Supplementary Note: Single-Residue Variation in a Nanobody Modelled on CopI

The surface that the binder covers is a mixed patch of the target: a short stretch of strand, the loops beside it, and a helical segment towards the far end of the chain. It offers exposed backbone and both positive and negative charges. The target is the copper-resistant cuproprotein CopI from Pseudomonadota, and the sequence shown may be only one domain of it. The binder is a nanobody of 114 residues. Every structure here is a computed model, and every verdict on binding comes from a predicted score for the interface, not from an experiment.

Target sequence: MKNRILRPALLCVAALFATTAQADAGHDHGSAHAGAHAHDADTPYGRPGDAAKAQRTVRVVMSDTMRFDPATITVRRGETVRFVAANGGRIEHEFVLGTTASLKAHAQEMRAMPDMQHADPGAVRVAAGASGEIVWQFTKAGSFEFACLIPGHFEAGMVGKVVVR

Starting binder sequence: DVQLQESGGGLVQAGGSLRLSCAASGSLLSFNVVGWWRQAPGKEREFVARIDSDGETDLADSVKGRFTISIDSAENTLALQMNRLKPEDTAVYYCFAPRRRLYWGQGTQVTVSS

Folding the sequences together gives this model.
């Protein structure tokens, strides 16, 4: 007797399944459409990669002289690359993929709101002496960039290039 | 807390030269990188030049071959030598020195008349 009382009530309520689906509100969250999954599929430089399919690892050292080493990385179109961003300095740095325009715009936002954080599979922030990684599939040929967008670092020219052939 | 002070701006005709200086309250050689930005009226600030603690320099494509950046350690000043100036070089020029945070000067106006 006791066990059966617990199950039915709980399941029925859960099925209230907010189907309510106030789907009509769906169009109002066009901002929610900016979810990383859909947006990453539309980026000019590719999408988040499957780590199991990474064909090579590229190590990029970040320094307190506001440089990446190497500063230019060449990849093949369609390639999935594991980037290991190694912070060789004593201050925090970032490795952020993008276009020249998107990185410039993002750097301006960071200056206005330096504590702003976003979940972005094309970006990693790396503490002093640590390493972080990004796995990325480059789906289109072109010239793209990576940068540190921490205020002052981008302005000091902490930018590198990804050439996709 | 670092204080930066720019000087050497002014009015110059196209084709002319100016030399900007930036003095710091501490040794410039103690920074990992120092440099210059500029901001033209109605535009965003843009990178001009940098020099790092290893002595390596980078310049924006728009000024390569015309501008030179250097540190005068005897006078503890960062300099920007600007040659063959163009009207599009008209801007307020700022020196900067990033550490854990960005330090900027007050700016110096450069006006290039055609």
């Amino acid at each position: 007797m006791k066990n059966r009382i617990l199950r039915p009530a709980l399941l029925c309520v859960a099925a209230l399944f907010a189907t309510t689906a106030q789907a009509d509100a769906g169009h109002d969250h066009g901002s929610a459409h900016a979810g990383a999954h859909a947006h990453d599929a539309d980026t000019p430089y590719g999408r988040p990669g499957d780590a199991a399919k990474a064909q090579r690892t590229v190590r990029v050292v970040m320094s307190d002289t506001m440089r990446f080493d190497p500063a230019t990385i060449t990849v093949r179109r369609g390639e999935t690359v594991r980037f290991v961003a190694a912070n060789g300095g004593r201050i925090e740095h970032e490795f952020v993929l993008g276009t020249t325009a998107s990185l410039k715009a993002h750097a301006q936002e960071m200056r206005a709101m330096p504590d702003m954080q976003h979940a972005d599979p094309g970006a990693v922030r790396v503490a002093a002496g640590a390493s972080g990684e990004i796995v990325w599939q480059f789906t289109k040929a072109g010239s793209f960039e990576f940068a540190c967008l921490i205020p002052g670092h981008f302005e000091a020219g902490m930018v590198g290039k990804v050439v996709v052939r | 807390d670092v204080q930066l002070q720019e000087s050497g701006g002014g009015l110059v005709q196209a084709g002319g030269s100016l030399r900007l200086s930036c003095a710091a309250s501490g040794s410039l050689l103690s920074f990992n990188v120092v440099g210059w930005w500029r901001q033209a009226p109605g535009k965003e600030r843009e990178f001009v030049a940098r020099i790092d603690s290893d002595g390596e320099t980078d310049l924006a494509d728009s000024v390569k071959g015309r501008f030179t950046i250097s540190i005068d350690s005897a006078e503890n000043t960062l300099a920007l030598q600007m040659n063959r100036l163009k009207p599009e070089d008209t801007a307020v020029y700022y020196c900067f020195a990033p550490r854990r945070r960005l330090y900027w000067g007050q700016g110096t106006q450069v006006t290039v008349s055609s």

Residues are numbered sequentially along each chain, not by an antibody scheme. In the starting model, binder R50, D52, E56 and D58 (all CDR2) gather around target R67. R50 also hydrogen-bonds to the backbone of target T65, M66 and A156. In CDR1, binder N32 and V33 lie against target D64, T65 and M66. In CDR3, binder F96, P98, R100 and L102 cover target I91, M66, G152, E155 and A156. Each candidate below changes the reference, meaning the best design so far.

1. Candidate 1 carries the mutation E56→R. Owing to E56→R, the complex is predicted to strengthen, and the mutation is carried into the reference. E56, in CDR2, forms a salt bridge with target R67; R56 instead packs along that same arginine, with two like charges close together. The contacts don't explain the gain, since an attraction is exchanged for a likely repulsion.

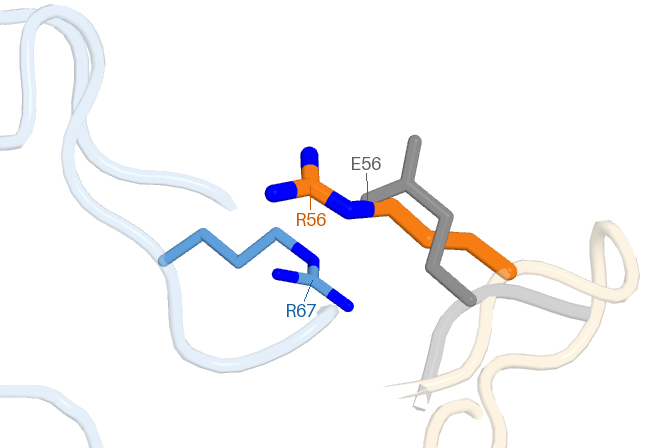
Close-up of E56→R beside target R67, with the old side chain gray, the new one orange and the target's residue blue. The close-ups each come from a single predicted structure, whose polar contacts are dashed; the text goes by what most predictions agree on, which may be fewer bonds.

2. Candidate 2 — N32→L, binder against the target: a predicted regression from the reference, which is kept. N32, in CDR1, packs against target D64 and T65. L32 keeps only the D64 contact, while binder R100 gains one with target I91. A plausible reason is polarity: leucine sets a greasy side chain beside a charged aspartate.

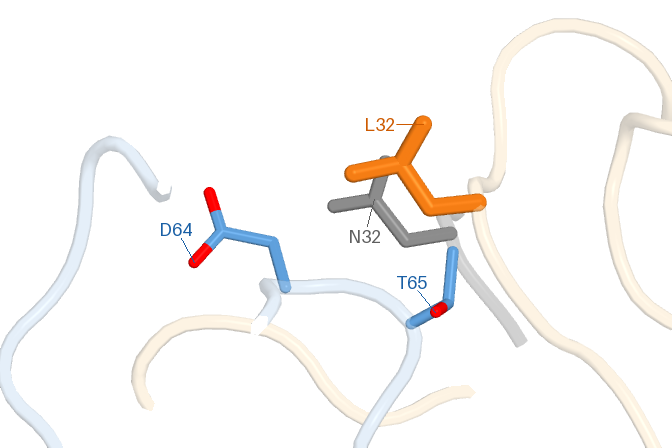
Close-up of N32→L with target D64 and T65.

3. Candidate 3 tests D58→A. The D58→A variant is predicted to bind far less strongly, and the reference stands. D58, in CDR2, makes a salt bridge with target R67. Alanine has neither charge nor polar group to offer that arginine, which may be why the model no longer settles on a trustworthy placement. Without one, no new contacts can be read.

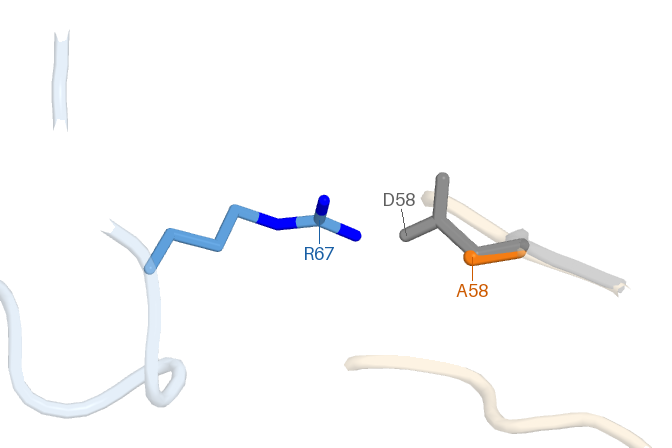
Close-up of D58→A near target R67, with the variant laid onto the earlier design's pose.

4. Candidate 4 introduces P98→F. Binding-wise, the P98→F variant is predicted to be greatly improved, and it becomes the reference. P98, in CDR3, touches only target G152; F98 reaches target M66, G152, H153 and A156, probably because its ring is larger and more hydrophobic. Neighbors shift too. Binder N32 gives up its packing on target D64 and T65 for a side-chain hydrogen bond to the D64 backbone, and V33 gains contact with target T65 and A156. A hydrogen bond from the backbone of binder R99 to target H153 is lost.

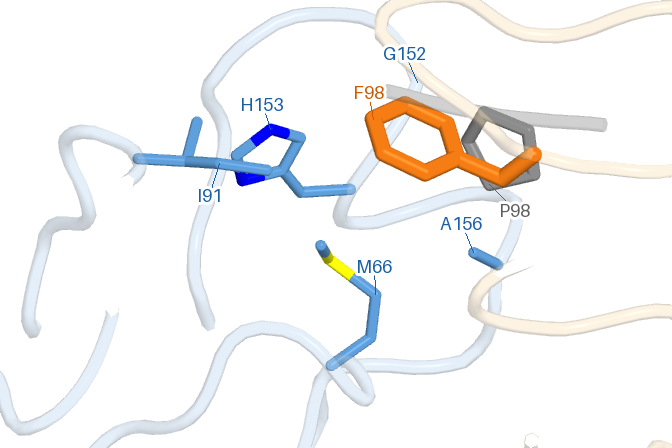
Close-up of P98→F with target M66, I91, G152, H153 and A156.

5. Candidate 5 makes the mutation D54→N. With D54→N, the binder is expected to bind about as tightly, so the reference is unchanged. D54, in CDR2, only grazes target T65, and N54 does the same. Elsewhere, binder R50 gains packing on target G157, and the backbone of R56 hydrogen-bonds to target R67. Losing the charge probably matters little where contact is so slight.

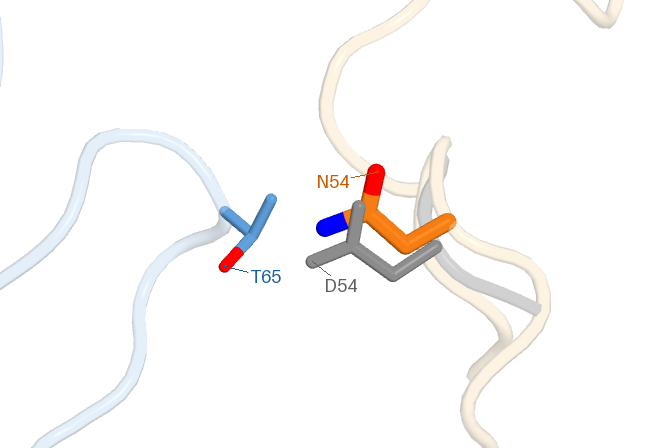
Close-up of D54→N near target T65.

6. Candidate 6 places threonine at the same position, D54→T. Grafting D54→T onto the reference is predicted to leave its grip on the target much as it was, and the mutation is not kept. T54 still makes only marginal contact with target T65. The backbone of binder R56 again gains a hydrogen bond to target R67. As with asparagine, the side chain seems to meet too little of the target to matter much.

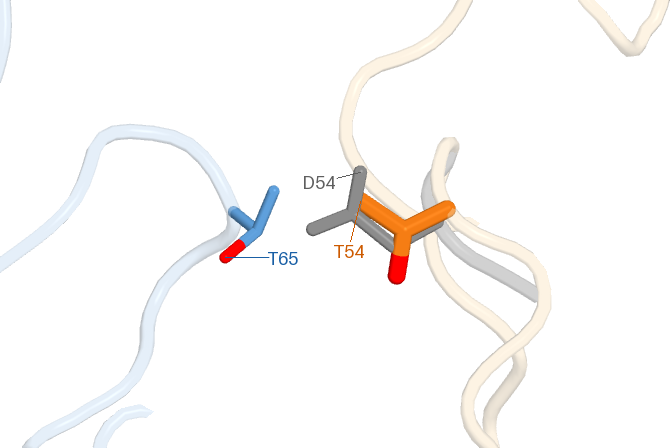
Close-up of D54→T near target T65.

7. Candidate 7 returns position 56 to its starting residue, R56→E, now with F98 present. Under R56→E, the complex is predicted to hold about as well as before, and R56 stays in the reference. R56 packs on target R67 despite the like charges. E56 contacts R67 through a backbone hydrogen bond, without the salt bridge seen in the starting model. The benefit first predicted for arginine here may therefore depend on the rest of the binder.

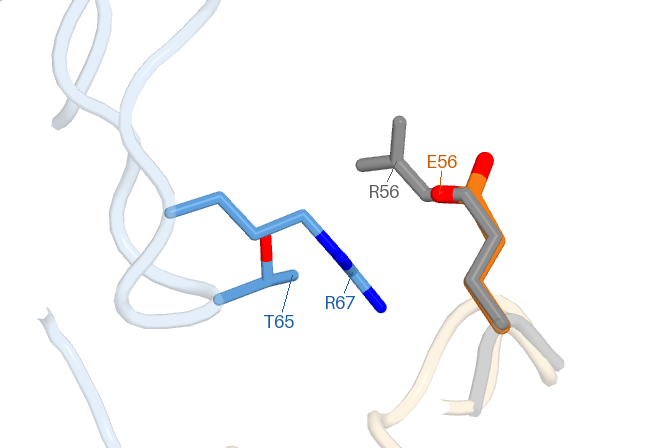
Close-up of R56→E with target T65 and R67.

8. Candidate 8 — D58→N, binder against the target: essentially no predicted change from the reference, which is retained. D58 holds target R67 by a salt bridge; N58 holds it by a hydrogen bond. Binder E44, in the framework, also gains a salt bridge with target K104. Unlike alanine, asparagine keeps a polar group to offer the arginine, and that may be enough.

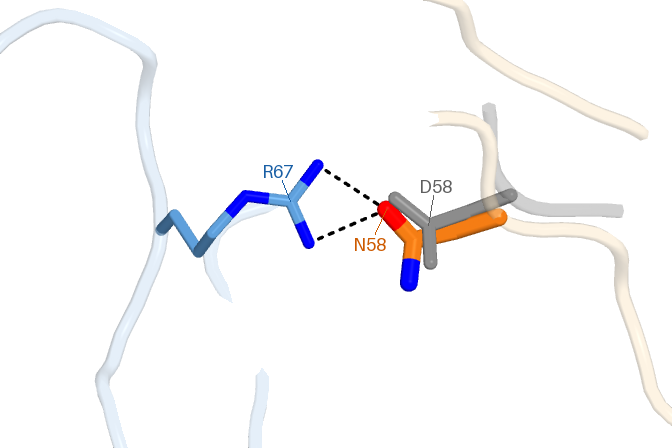
Close-up of D58→N with target R67.

9. Candidate 9 trims a side chain by one methyl group, T57→S. The T57→S variant is predicted to bind about as strongly, and the reference is left alone. T57, in CDR2, has only a faint contact with target R67, and S57 has no lasting contact with the target at all. So small a change at so light a contact would be expected to cost little.

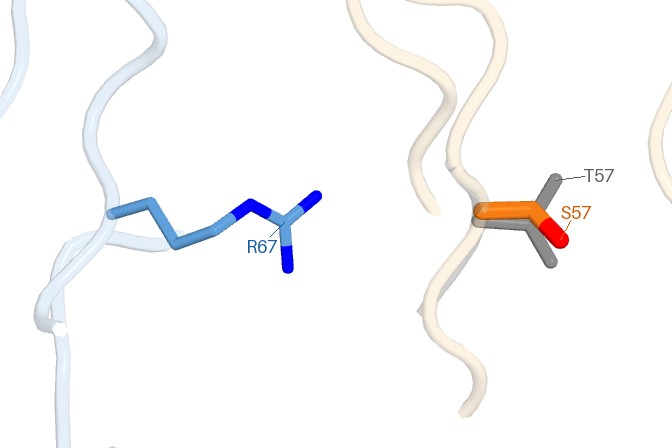
Close-up of T57→S near target R67.

10. Candidate 10 returns to CDR1 with N32→A. Binding-wise, the N32→A variant is predicted to be about unchanged, and N32 remains in the reference. N32 now hydrogen-bonds through its side chain to the backbone of target D64. A32 cannot, and it lightly brushes target D64 and T65. That hydrogen bond therefore seems dispensable in the model, and a small side chain is accepted.

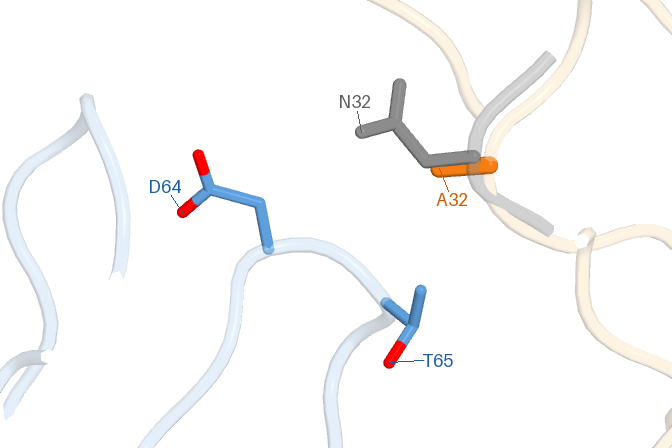
Close-up of N32→A with target D64 and T65.

11. Candidate 11 replaces an acid with an aromatic ring, D52→F. With D52→F, the binder is expected to bind far less tightly, and the mutation is dropped. D52, in CDR2, packs on target T65 and forms a salt bridge with target R67. Phenylalanine is bulkier and has no charge to pair with the arginine, a likely reason that the model finds no placement it can trust.

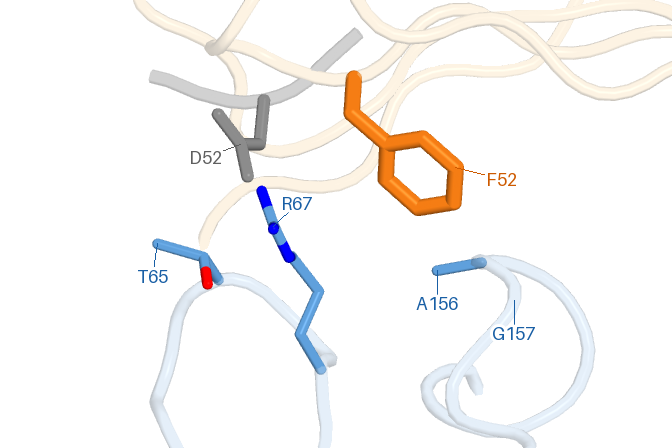
Close-up of D52→F with target T65, R67, A156 and G157.

12. Candidate 12 tries a neutral polar residue, R56→Q. Grafting R56→Q onto the reference is predicted to leave its hold on the target about the same, so R56 stays. Q56 still packs on target R67, now without a like charge at this position, and binder E44 gains a salt bridge with target K104. Removing the apparent repulsion brings no clear gain, which suggests that position 56 is not decisive in this background.

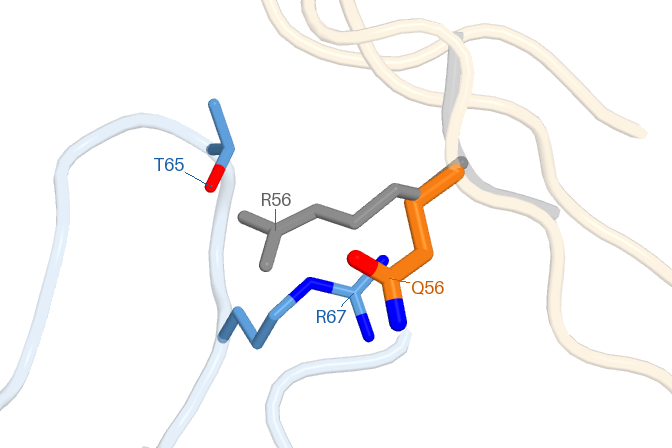
Close-up of R56→Q with target T65 and R67.

13. Candidate 13 alters the center of CDR2 with R50→H. Owing to R50→H, the complex is predicted to weaken severely, and the reference is kept. The side chain of R50 hydrogen-bonds to the backbone of target T65, M66 and A156 and packs on M66, even with the like charge of target R67 close by. Histidine is shorter and probably cannot span all of these partners; no reliable placement emerges.

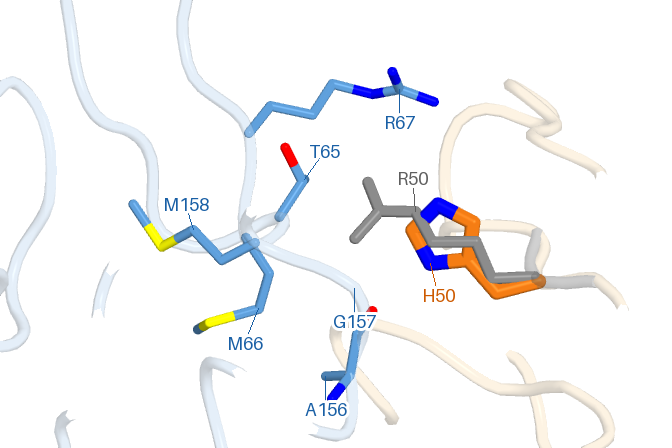
Close-up of R50→H with target T65, M66, R67, A156, G157 and M158, with the variant laid onto the earlier design's pose.

14. Candidate 14 — D54→L, binder against the target: about level with the reference by prediction, and not carried forward. L54 loses even the faint contact with target T65. Around it, binder R50 exchanges packing on target M66 for packing on G157, while R56 gains hydrogen bonds to target T65 and, through its backbone, to R67. Even a hydrophobic side chain appears tolerable here, probably because it meets so little of the target.

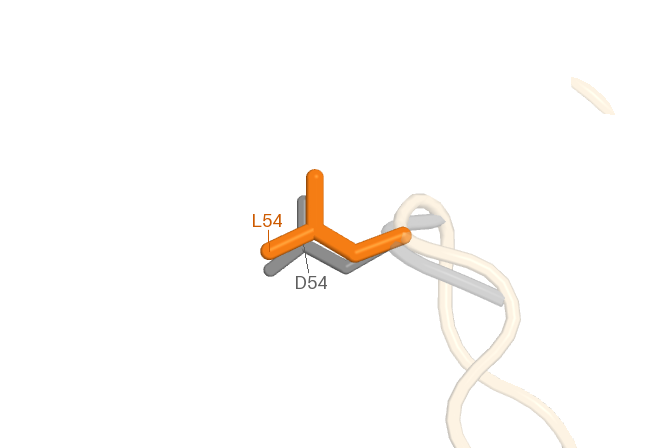
Close-up of D54→L, with the old binder laid onto the new pose and no target residue close enough to be drawn.

15. Candidate 15 removes the side chain at position 32, N32→G. The N32→G variant is predicted to bind less strongly, and the reference stands. The hydrogen bond to the backbone of target D64 disappears, leaving G32 with a faint touch on target T65. Binder V33 also loses its packing on target A156, though E44 gains a salt bridge with target K104. Since alanine is tolerated, the missing hydrogen bond alone is a poor explanation; glycine's lack of any side chain may matter more.

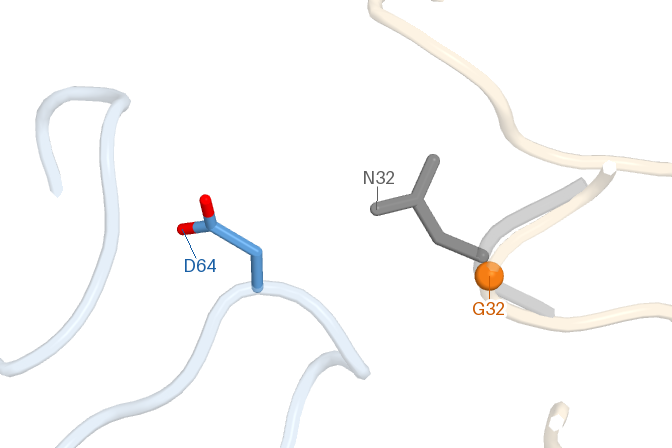
Close-up of N32→G with target D64.

16. Candidate 16 changes CDR3 with L102→H. Binding-wise, the L102→H variant is predicted to be badly impaired, and L102 is retained. Leucine packs on target G152 and E155. Histidine keeps both contacts and adds a side-chain hydrogen bond to the backbone of E155. The listed contacts thus fail to explain the loss, and they show that an extra hydrogen bond does not guarantee a better prediction.

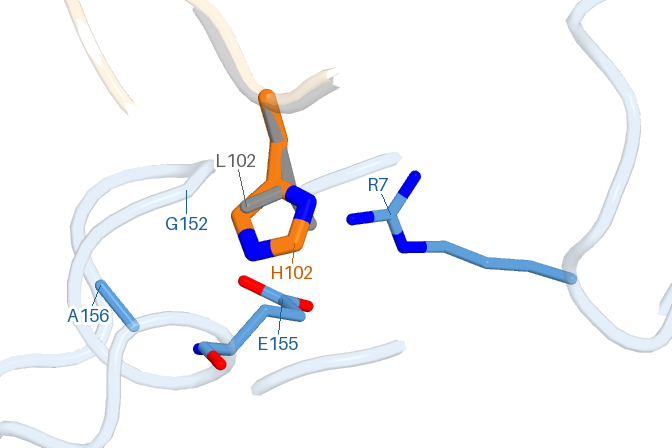
Close-up of L102→H with target G152, E155 and A156, with the old binder laid onto the new pose.

17. Candidate 17 tests a small polar residue at position 50, R50→S. With R50→S, the binder is expected to bind far less tightly, and the reference is again kept. Serine is much shorter than arginine and uncharged, so it probably cannot replace the hydrogen bonds to the backbone of target T65, M66 and A156 or the packing on M66. As with histidine, the model gives no dependable placement.

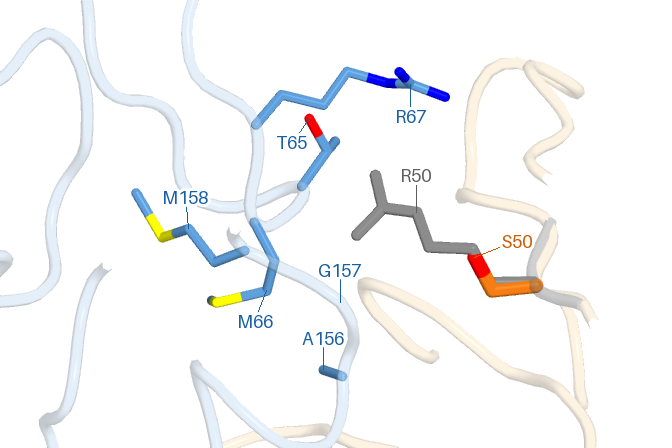
Close-up of R50→S with target T65, M66, R67, A156, G157 and M158, with the variant laid onto the earlier design's pose.

The best design overall is the one from candidate 4, which carries E56→R plus P98→F. Its binding is predicted to be far better than that of the starting binder, and its modelled interface is confident.

Final binder sequence: DVQLQESGGGLVQAGGSLRLSCAASGSLLSFNVVGWWRQAPGKEREFVARIDSDGRTDLADSVKGRFTISIDSAENTLALQMNRLKPEDTAVYYCFAFRRRLYWGQGTQVTVSS

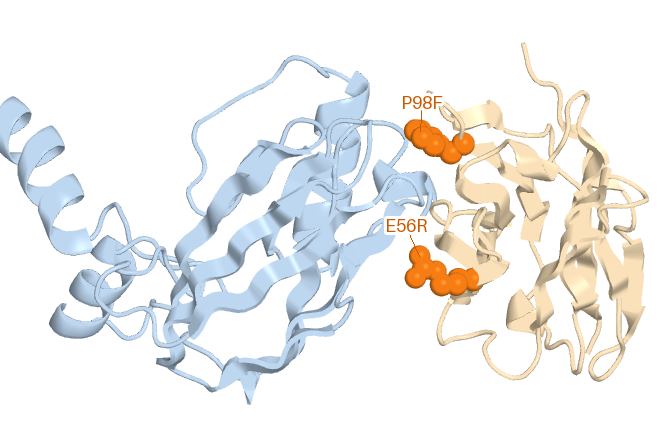
The whole final complex, with the target pale blue, the binder pale orange and the side chains that differ from the start shown as orange spheres.

What this target wants from a binder, as far as the predictions show, is a long, hydrogen-bonding side chain at the center, polar or acidic partners for target R67, and hydrophobic cover around target G152. They favor arginine at position 50, reaching the backbone of target T65, M66 and A156; both shorter replacements are predicted to fare far worse. They favor aspartate at 52, although phenylalanine is the only alternative tried, so lost charge and added bulk cannot be separated. At 58, aspartate and asparagine are predicted to serve about equally, whereas alanine, tested before F98 was present, is not.

In CDR3, the predictions favor phenylalanine at 98, spreading over target M66, G152, H153 and A156, and leucine at 102, where histidine is costly for reasons the contacts leave open. At 32, asparagine or alanine is preferred to glycine, and asparagine also to leucine, which was tested only before F98. Position 56 looks forgiving once F98 is in place: arginine, glutamine and glutamate fare alike, despite arginine's earlier advantage. Positions 54 and 57 tolerate the changes tried and offer little leverage. The predictions advise against shortening R50, leaving target R67 without a polar partner at 58, or judging a mutation by its number of hydrogen bonds alone.